The target is a bacterial acyl-CoA dehydrogenase.

Target sequence: MINFELDDEQKLIRETVIAFARDEIRPHAREADEKGSVPAALLQRGWDLGLVQNMIPEEYGGFGTEHSALTGAVIAEELAYGDLAIATHLLAPRLLTVPLLEFGSTELKSRLLPAFCGESFEPGSAAVVEPRFDFDPAAPATTLRREGDDYVVSGAKCYVPLGAQAKHLLVLAGLTNGDGAVHPQAIVVARDTPGLRVGEREKNMGLKALETTTLDLDACRVPRDQVLAVGDQAAMRRLANLWRVGVSAMAVGVARAAYDYAREYAKERRAFGQAIGQKQAIAFMLAEMAMEVDAMRLLVWEAAWKLDRHEDATREAYLARRYTSDVTLRIADNALQVLGGHGYIRDHMVELFLRNARGFATLEGLAIA

Starting minibinder: MLKETMEEFYEELKNAPPMGEEEFRKELRKKAKEFKSLDELVEFFRFFALFNVYYYRRKYEEEFER

The two are predicted to dock like this:
């Protein structure tokens, strides 16, 4: 039976992140969107809470013992409730640190993880998505081939978070070894690797506070030890499931933000002498949205719990990703419907939630549990 | 107000053949037709979130099936 009860440490983490999202993230969401950046003081506050470091072992300079997908999902949901773009920025270092912790050699972890345990925010990133309409993470077009003691990476990526800032990026590529099949692999690539070019900041309609770039890799040479879990299909499946759960957890937060906004609007807005939340059609819509938010979380936590038990969570992660993708957009659209389209021009918060949901919730590789 | 209805419908769902997600939502609305407040209605619907998961999961399990 699935245990949905958080332990005492996870409860404390959740309460802390709830307060941070409510009191510090949400008040800056509009400004960050308009300015196209997350305020430096806010990044530092999130860093000081240990959002990244709490799951990095003390031997590397962190505060924790080991990675937990359930803890990661809890943090991701609550940060995204405040603002999706800010949440993605704050957690971007985990796109590198979590795969290092899960699959990196001791030598590689000792070399790279200490940078994420210092006093200041350290950018990290992953380059997963490719600029093609038929992109499939199970069959990336970015190539990885072995050459002697090294590997060579060539391809194109897009929607790379903090791509101009991160010193190392996790790159998804396809290894071909003569059997004609493409085998997905995760590769750590330093930003200054010869042949790597970081493009200009992308012009996104959603997630405007989050820098993203393209990335071009022209025969980038990396040492063999930077190709994580070579030949281990189960490890790559686990990585994909961690991405699915991370994105899904953020979707719960966005959906809950949209629902809460619509609910409060419906309690305050009056028509024909009563709050519109007393009208049967609107009340049922809100109640269904509330039920759906709880259902989303149940699916996300189930998948995360299985990942923490080191069981194959592929079915659970797929269902969570599928459900949250569909339901988050529906909840955001229904929230706008509760406002009657009226708030779309005059009240930008629900509009911001919808834009962010459309630009993010369908893309794997921007979050990780 | 809806507490007694909630307990009765829970027992009904436990003992009935599975229904579709759309039928389930229609039944929820029918059972809660005379709510007293938005908060009460929301609490009623949230009580059935696990059944919502169950009916959704059935919808897509054949699609995922190995």
């Amino acid at each position: 039976m699935i245990n949905f009860e958080l332990d005492d440490e996870q409860k404390l983490i959740r309460e802390t992140v709830i307060a941070f999202a409510r009191d510090e993230i949400r008040p800056h969401a509009r400004e960050a969107d308009e300015k196209g950046s997350v305020p430096a003081a806010l990044l530092q506050r999130g860093w000081d809470l240990g959002l990244v470091q709490n799951m990095i072992p003390e031997e590397y300079g962190g505060f924790g013992t080991e990675h937990s997908a359930l803890t990661g999902a809890v943090i991701a949901e609550e940060l995204a409730y405040g603002d999706l773009a800010i949440a993605t920025h704050l957690l971007a270092p985990r796109l590198l640190t979590v795969p290092l912790l899960e699959f990196g050699s001791t030598e590689l972890k000792s070399r790279l993880l200490p940078a994420f345990c210092g006093e200041s925010f350290e950018p990290g990133s992953a380059a997963v998505v490719e600029p093609r309409f038929d992109f499939d993470p199970a069959a990336p077009a970015t190539t990885l081939r072995r050459e002697g003691d090294d590997y060579v990476v060539s391809g194109a990526k897009c929607y790379v978070p903090l791509g101009a800032q991160a010193k190392h990026l996790l790159v998804l590529a396809g290894l071909t070894n003569g059997d004609g099949a493409v085998h997905p692999q995760a590769i750590v690539v330093a930003r200054d690797t010869p042949g790597l070019r970081v493009g200009e900041r992308e012009k996104n309609m959603g997630l405007k506070a989050l820098e993203t770039t393209t990335l071009d890799l022209d025969a980038c040479r990396v040492p063999r030890d930077q190709v994580l879990a070579v030949g281990d299909q189960a490890a790559m499946r686990r990585l994909a499931n961690l991405w699915r759960v991370g994105v899904s957890a953020m979707a719960v937060g966005v959906a809950r933000a949209a629902y809460d906004y619509a609910r409060e609007y419906a309690k305050e807005r009056r028509a024909f002498g009563q709050a519109i939340g007393q009208k049967q059609a609107i009340a049922f819509m809100l109640a269904e949205m509330a039920m759906e938010v709880d259902a989303m979380r149940l699916l996300v936590w189930e998948a995360a719990w299985k990942l923490d038990r080191h069981e194959d969570a592929t079915r659970e992660a797929y269902l969570a990703r599928r459900y949250t993708s569909d339901v988050t957009l529906r909840i955001a659209d229904n929230a706008l419907q509760v406002l009657g389209g009226h708030g779309y021009i005059r009240d930008h918060m629900v509009e911001l939630f919808l834009r962010n949901a459309r630009g993010f919730a369908t893309l794997e590789g921007l979050a990780i549990a | 107000m809806l507490k007694e209805t909630m307990e009765e419908f829970y027992e009904e769902l436990k003992n009935a053949p599975p229904m579709g997600e759309e039928e389930f939502r229609k039944e929820l609305r029918k059972k809660a037709k005379e709510f007293k407040s938005l908060d009460e209605l929301v609490e009623f619907f949230r009580f059935f979130a696990l059944f919502n998961v169950y009916y959704y999961r059935r919808k897509y399990e054949e699609e995922f099936e190995r």

Every structure and binding effect described here comes from prediction, and none has been measured.

Problem: On the binder's third helix, Ala49 touches the target's Asp294, while Phe64 rests on its Thr314, Arg315 and Tyr318. What does A49K/F64M do?

Solution: The mutant is expected to hurt binding. Lys49 reaches target Leu298 but forms no salt bridge with Asp294, and Met64 makes no lasting contact. Crowding at 49 could be the cost, though this pair cannot separate the substitutions.

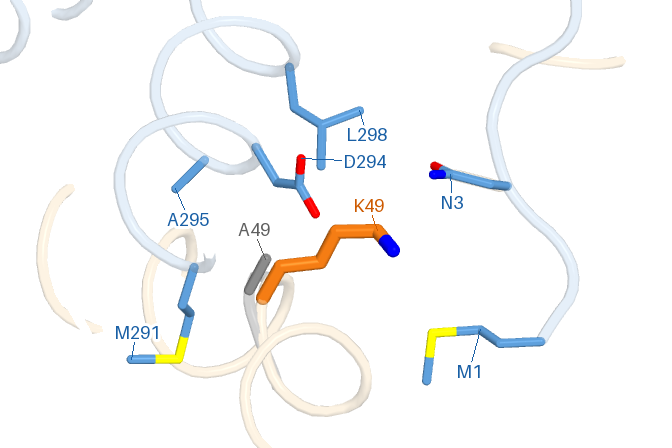
A49K beside target Asp294 and Leu298, with the old side chain gray, the new one orange and target residues blue. The close-ups each come from a single predicted structure, whose polar contacts are dashed; the discussion ignores those that don't recur across predictions.

Problem: Binder Leu41, also on the third helix, lies against target Ala283, Phe284 and Ala287. How does L41I/F64Q compare with the starting design?

Solution: Little change is expected. Ile41 keeps only Phe284, and Gln64 leaves the target. The ring at 64 seems dispensable, which casts suspicion on Lys49 in the previous mutant.

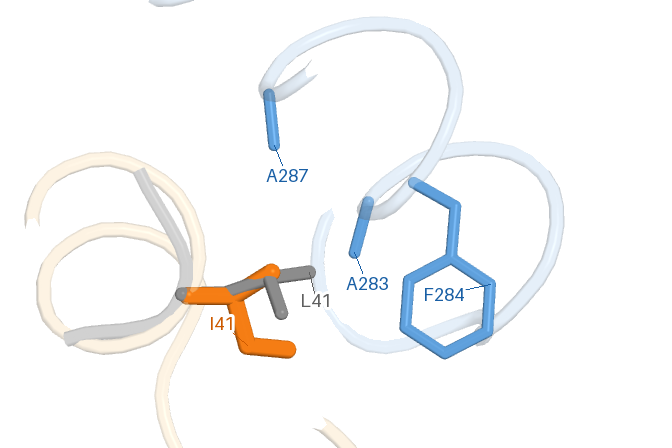
L41I with target Ala283, Phe284 and Ala287.

Problem: Binder Phe45 covers target Phe284, Ala287, Glu288 and Met291, one helical turn from Ala49. What follows from F45Y/A49F?

Solution: This pair is expected to hurt. Tyr45 loses target Phe284, while Phe49 spans Asp294 and Leu298. Another large residue at 49 accompanies a setback, suggesting limited room there, although the tyrosine may contribute.

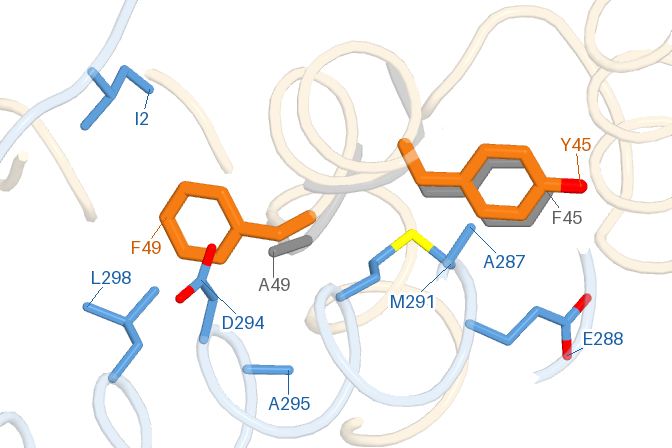
F45Y/A49F near target Ala287, Glu288, Met291, Asp294 and Leu298.

Problem: Lys33, on the binder's second helix, only grazes target Gln280 and Phe284. What happens when it changes along with Phe45, in K33R/F45W?

Solution: The substitutions are expected to hurt. Arg33 has no stable partner, yet Trp45 keeps the phenylalanine's contacts and adds a hydrogen bond to target Glu288. These contacts do not explain the decline, and an added bond evidently need not improve a design.

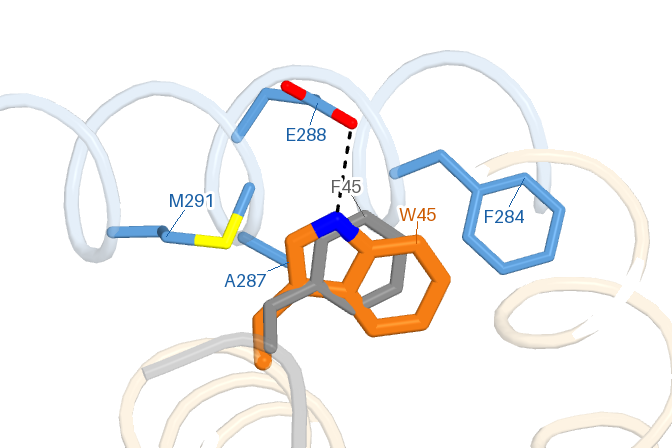
F45W against target Phe284, Ala287, Glu288 and Met291.

Problem: Binder Arg46 lies along target Ala290 and forms a salt bridge with Asp294, while binder Phe48 just brushes Met291. How does R46I/F48W fare?

Solution: It is expected to hurt badly, and the binder can no longer be placed with confidence. Isoleucine cannot pair with an aspartate's charge, a plausible cause, but the bulkier Trp48 could also be responsible.

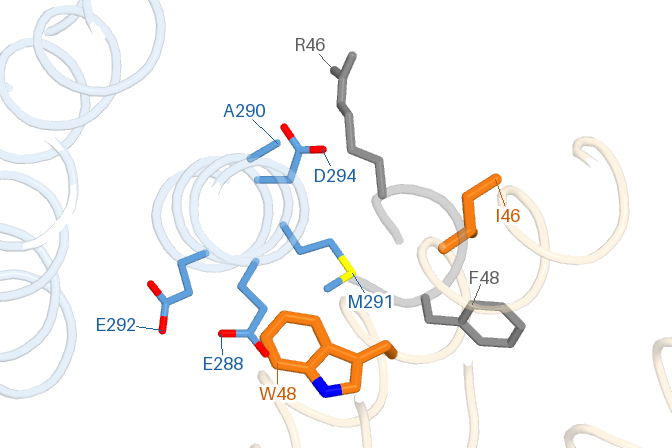
R46I/F48W near target Ala290, Met291 and Asp294.

Problem: Ser37, in a binder loop, scarcely meets target Gln278. Binder Arg57 forms a salt bridge with target Glu302 and leans on Leu319. What comes of S37A/R57L?

Solution: Binding is expected to stay much the same. Ala37 makes no regular contact, and Leu57 settles against target Leu299 and Leu319. Hydrophobic packing may make up for the lost charge pair.

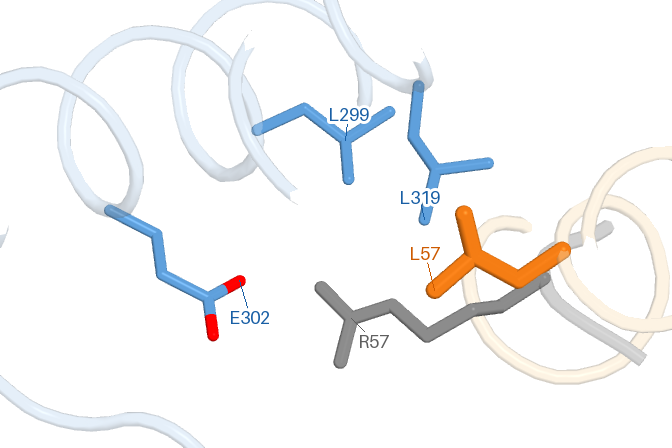
R57L with target Leu299, Glu302 and Leu319.

Problem: On the binder's third helix, Val42 touches target Arg263 and Ala287, and Tyr56 rests against target Tyr323. What is the effect of V42I/Y56E?

Solution: This mutant is expected to help, and it becomes the current lead. Ile42 keeps the valine's partners. Glu56 still touches target Tyr323, now hydrogen-bonds to it, and forms a salt bridge with Arg330. Those bonds probably outweigh having the target's acidic Glu292 nearby, though the larger Ile42 may share the credit.

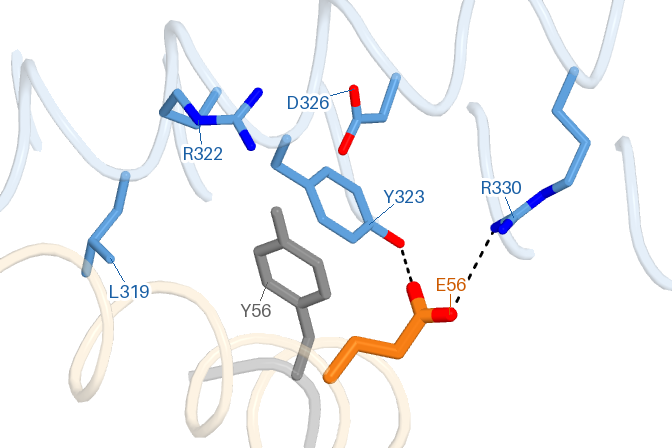
Y56E among target Arg322, Tyr323, Asp326 and Arg330.

Problem: With V42I/Y56E carried forward, binder Leu41 and Phe45 still share target Phe284 and Ala287. What does L41I/F45Y do?

Solution: No clear difference from the current lead is expected. Ile41 gives up target Ala287 and Tyr45 gives up Phe284, but each keeps what the other drops, which may explain the tolerance.

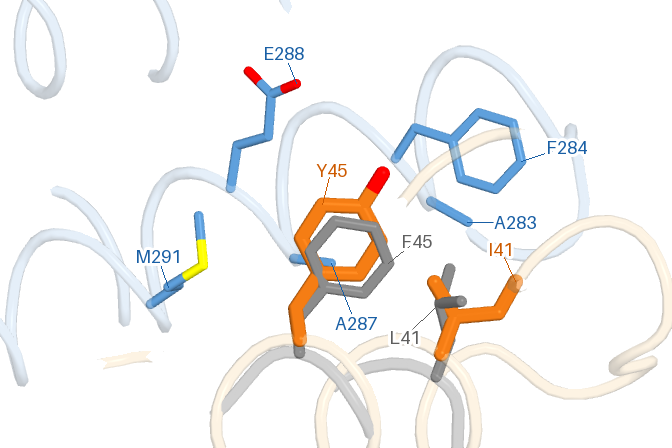
L41I/F45Y with target Ala283, Phe284, Ala287, Glu288 and Met291.

Problem: Leu28, on the binder's second helix, presses on target Met291, and Glu65, near the binder's end, pairs with target Arg315. How does L28V/E65S compare?

Solution: Shortening both is expected to hurt. Neither new residue holds on to the target, and binder Phe24 and Arg25 also lose touch with Met291. Uncovering that hydrophobic side chain is a likely cost, perhaps alongside the missing salt bridge.

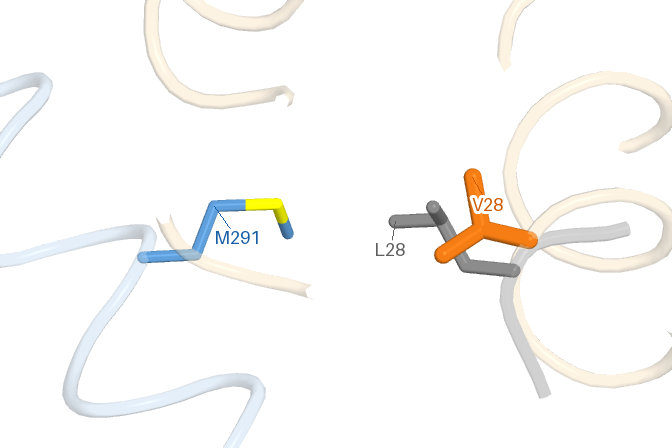
L28V beside target Met291.

Problem: Binder Phe45 sits on the target patch from Phe284 to Met291, whereas binder Phe51 has no regular target partner. What if each gains a hydroxyl, in F45Y/F51Y?

Solution: The mutant is expected to hurt. Tyr45 keeps the same partners and Tyr51 stays off the target, so the contacts offer no clear reason. Since Tyr45 is tolerated alongside Ile41, Tyr51 may be disturbing the binder's own packing.

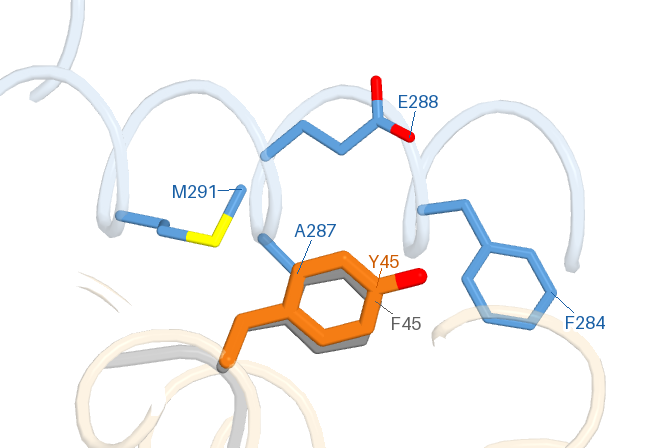
F45Y against target Phe284, Ala287, Glu288 and Met291.

Problem: Arg25, on the binder's second helix, forms salt bridges with target Glu288 and Glu292, touches Met291 and lies near the like-charged Arg330. Binder Phe64 starts out on the target's Tyr318 patch. What does R25Y/F64Q bring?

Solution: The expected effect is about neutral. Tyr25 lies on target Glu288 and Met291 and hydrogen-bonds to Glu292, while Gln64 again makes no lasting contact. Packing and relief from charge repulsion may offset the lost salt bridges.

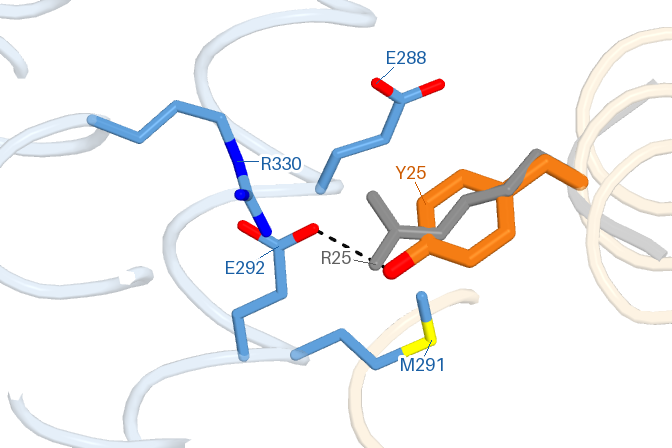
R25Y with target Glu288, Met291, Glu292 and Arg330.

Problem: Binder Phe24 rests on target Met291, and binder Glu56 bonds to target Tyr323 and Arg330. What results from F24A/E56Q?

Solution: These substitutions are expected to hurt severely. Ala24 falls short of the target. Gln56 still touches Tyr323 but loses both the hydrogen bond and the salt bridge. The result fits a role for negative charge at 56, though removing a large ring from the Met291 patch could matter as much.

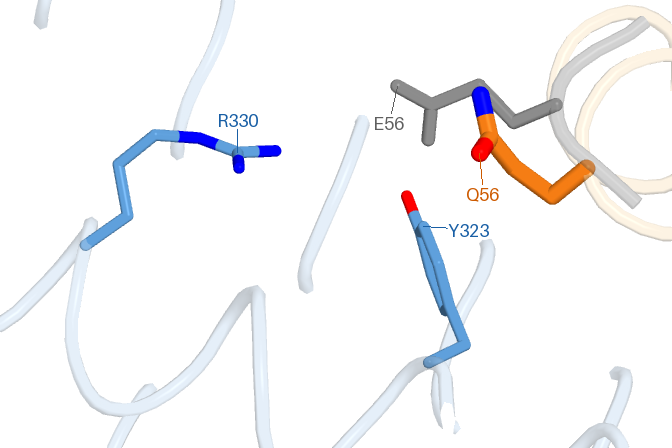
E56Q near target Tyr323 and Arg330.

Problem: Binder Arg46 and Ala49 both meet target Asp294, the arginine through a salt bridge. How does R46Y/A49L fare?

Solution: It is expected to hurt greatly, and no reliable bound arrangement emerges. The mutant removes the charge at 46 and adds bulk at 49. Both kinds of change appear in earlier setbacks, and either could be at work.

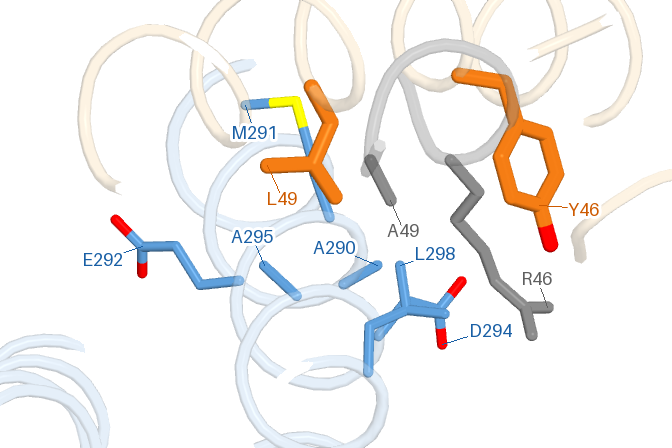
R46Y/A49L laid onto the earlier design's pose, near target Ala290, Met291, Asp294 and Leu298.

Problem: Binder Asn52, midway along the third helix, touches target Met291 and hydrogen-bonds to Tyr323. Binder Leu41 lies on target Ala283, Phe284 and Ala287. What does L41I/N52L do?

Solution: The pair is expected to help, and it joins V42I/Y56E in the current lead. Leu52 trades the hydrogen bond for packing against target Met291, Glu292 and Ala295. Ile41 keeps Ala283 and Phe284, and binder Glu56 gains a salt bridge with target Arg322. Earlier mutants containing L41I are neutral, so the hydrophobic fit of Leu52 is the likelier source of the gain.

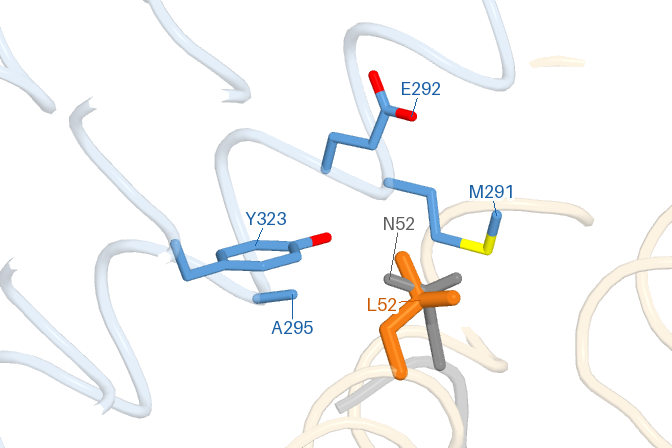
N52L with target Met291, Glu292, Ala295 and Tyr323.

Problem: Binder Leu50 touches Ile2, in a loop at the start of the target chain, while the binder's terminal Arg66 has no stable partner. What follows from L50A/R66Q?

Solution: The mutant is expected to match the current lead. Ala50 touches target Met1 instead, and Gln66 stays free. These peripheral positions appear to contribute little.

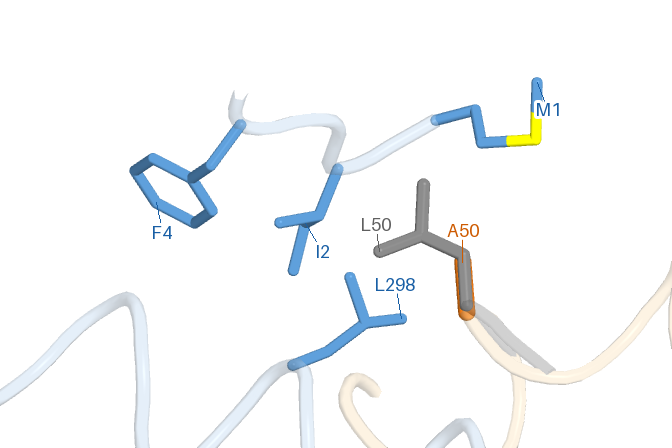
L50A near target Met1, Ile2, Phe4 and Leu298.

Problem: In the current lead, binder Arg25 still pairs with target Glu288 and Glu292, and its neighbor Lys26 makes no regular target contact. How does R25Y/K26R compare?

Solution: Again, no real change is expected. Tyr25 packs against target Glu288 and Met291 and hydrogen-bonds to Glu292, while Arg26 stays clear. This site seems to accept either a charge pair or a ring with a polar tip.

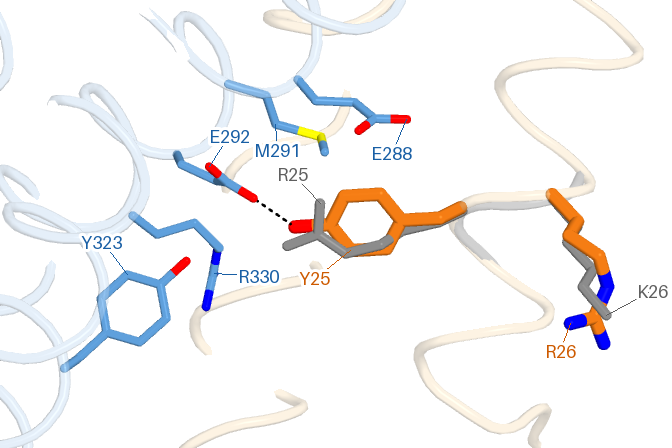
R25Y/K26R near target Glu288, Met291, Glu292 and Arg330.

Problem: Leu38, at the start of the binder's third helix, nestles against target Lys267, Gly277, Ala283 and Leu286. Binder Arg46 pairs with target Asp294, close to the like-charged Arg297. What is the effect of L38Y/R46Y?

Solution: The substitutions are expected to hurt badly. Tyr38 keeps target Ala283 and Leu286 but shifts toward Arg270 and Ile282, and binder Asp39 loses its salt bridge with Lys267. Tyr46 offers Asp294 packing and a hydrogen bond, but no charge. Every mutant lacking Arg46 falls far behind, which suggests that its salt bridge matters, although each carries another substitution too.

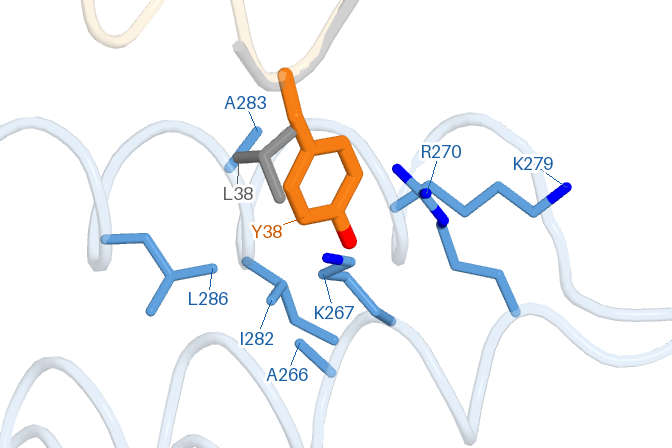
L38Y among target Lys267, Arg270, Ile282, Ala283 and Leu286.

The best design overall carries L41I/V42I/N52L/Y56E. It is expected to bind better than the starting design, and its interface is predicted with confidence.

Final sequence: MLKETMEEFYEELKNAPPMGEEEFRKELRKKAKEFKSLDEIIEFFRFFALFLVYYERRKYEEEFER

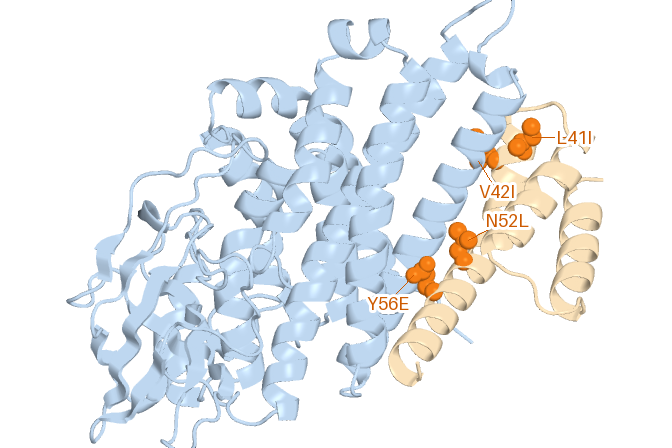
The final complex, with the target pale blue, the binder pale orange and the side chains that differ from the start as orange spheres.

The predictions favor a binder that covers the target's helical surface from Ala283 to Leu299 with hydrophobic side chains. Binder Phe24, Leu28, Phe45 and Leu52 surround target Met291. Leu38, Ile41 and Ile42 cover the stretch around target Ala283 and Ala287, and Val53 meets Ala295, Leu298 and Leu299. Phenylalanine remains the preferred ring at 45, where neither tyrosine nor tryptophan appears in an improved mutant, and small alanine is preferred at 49.

The favored charges are arginine at binder position 46, facing target Asp294, and glutamate at 56, beside target Tyr323 and within reach of Arg322 or Arg330. Other salt bridges look negotiable, since tyrosine at 25 and leucine at 57 are tolerated, and binder positions 50, 64 and 66 also appear permissive.

The predictions argue against removing the charge at binder position 46 or 56, enlarging 49, or trimming 24 and 28 away from target Met291. Because the substitutions all come in pairs, these preferences for individual positions remain inferences.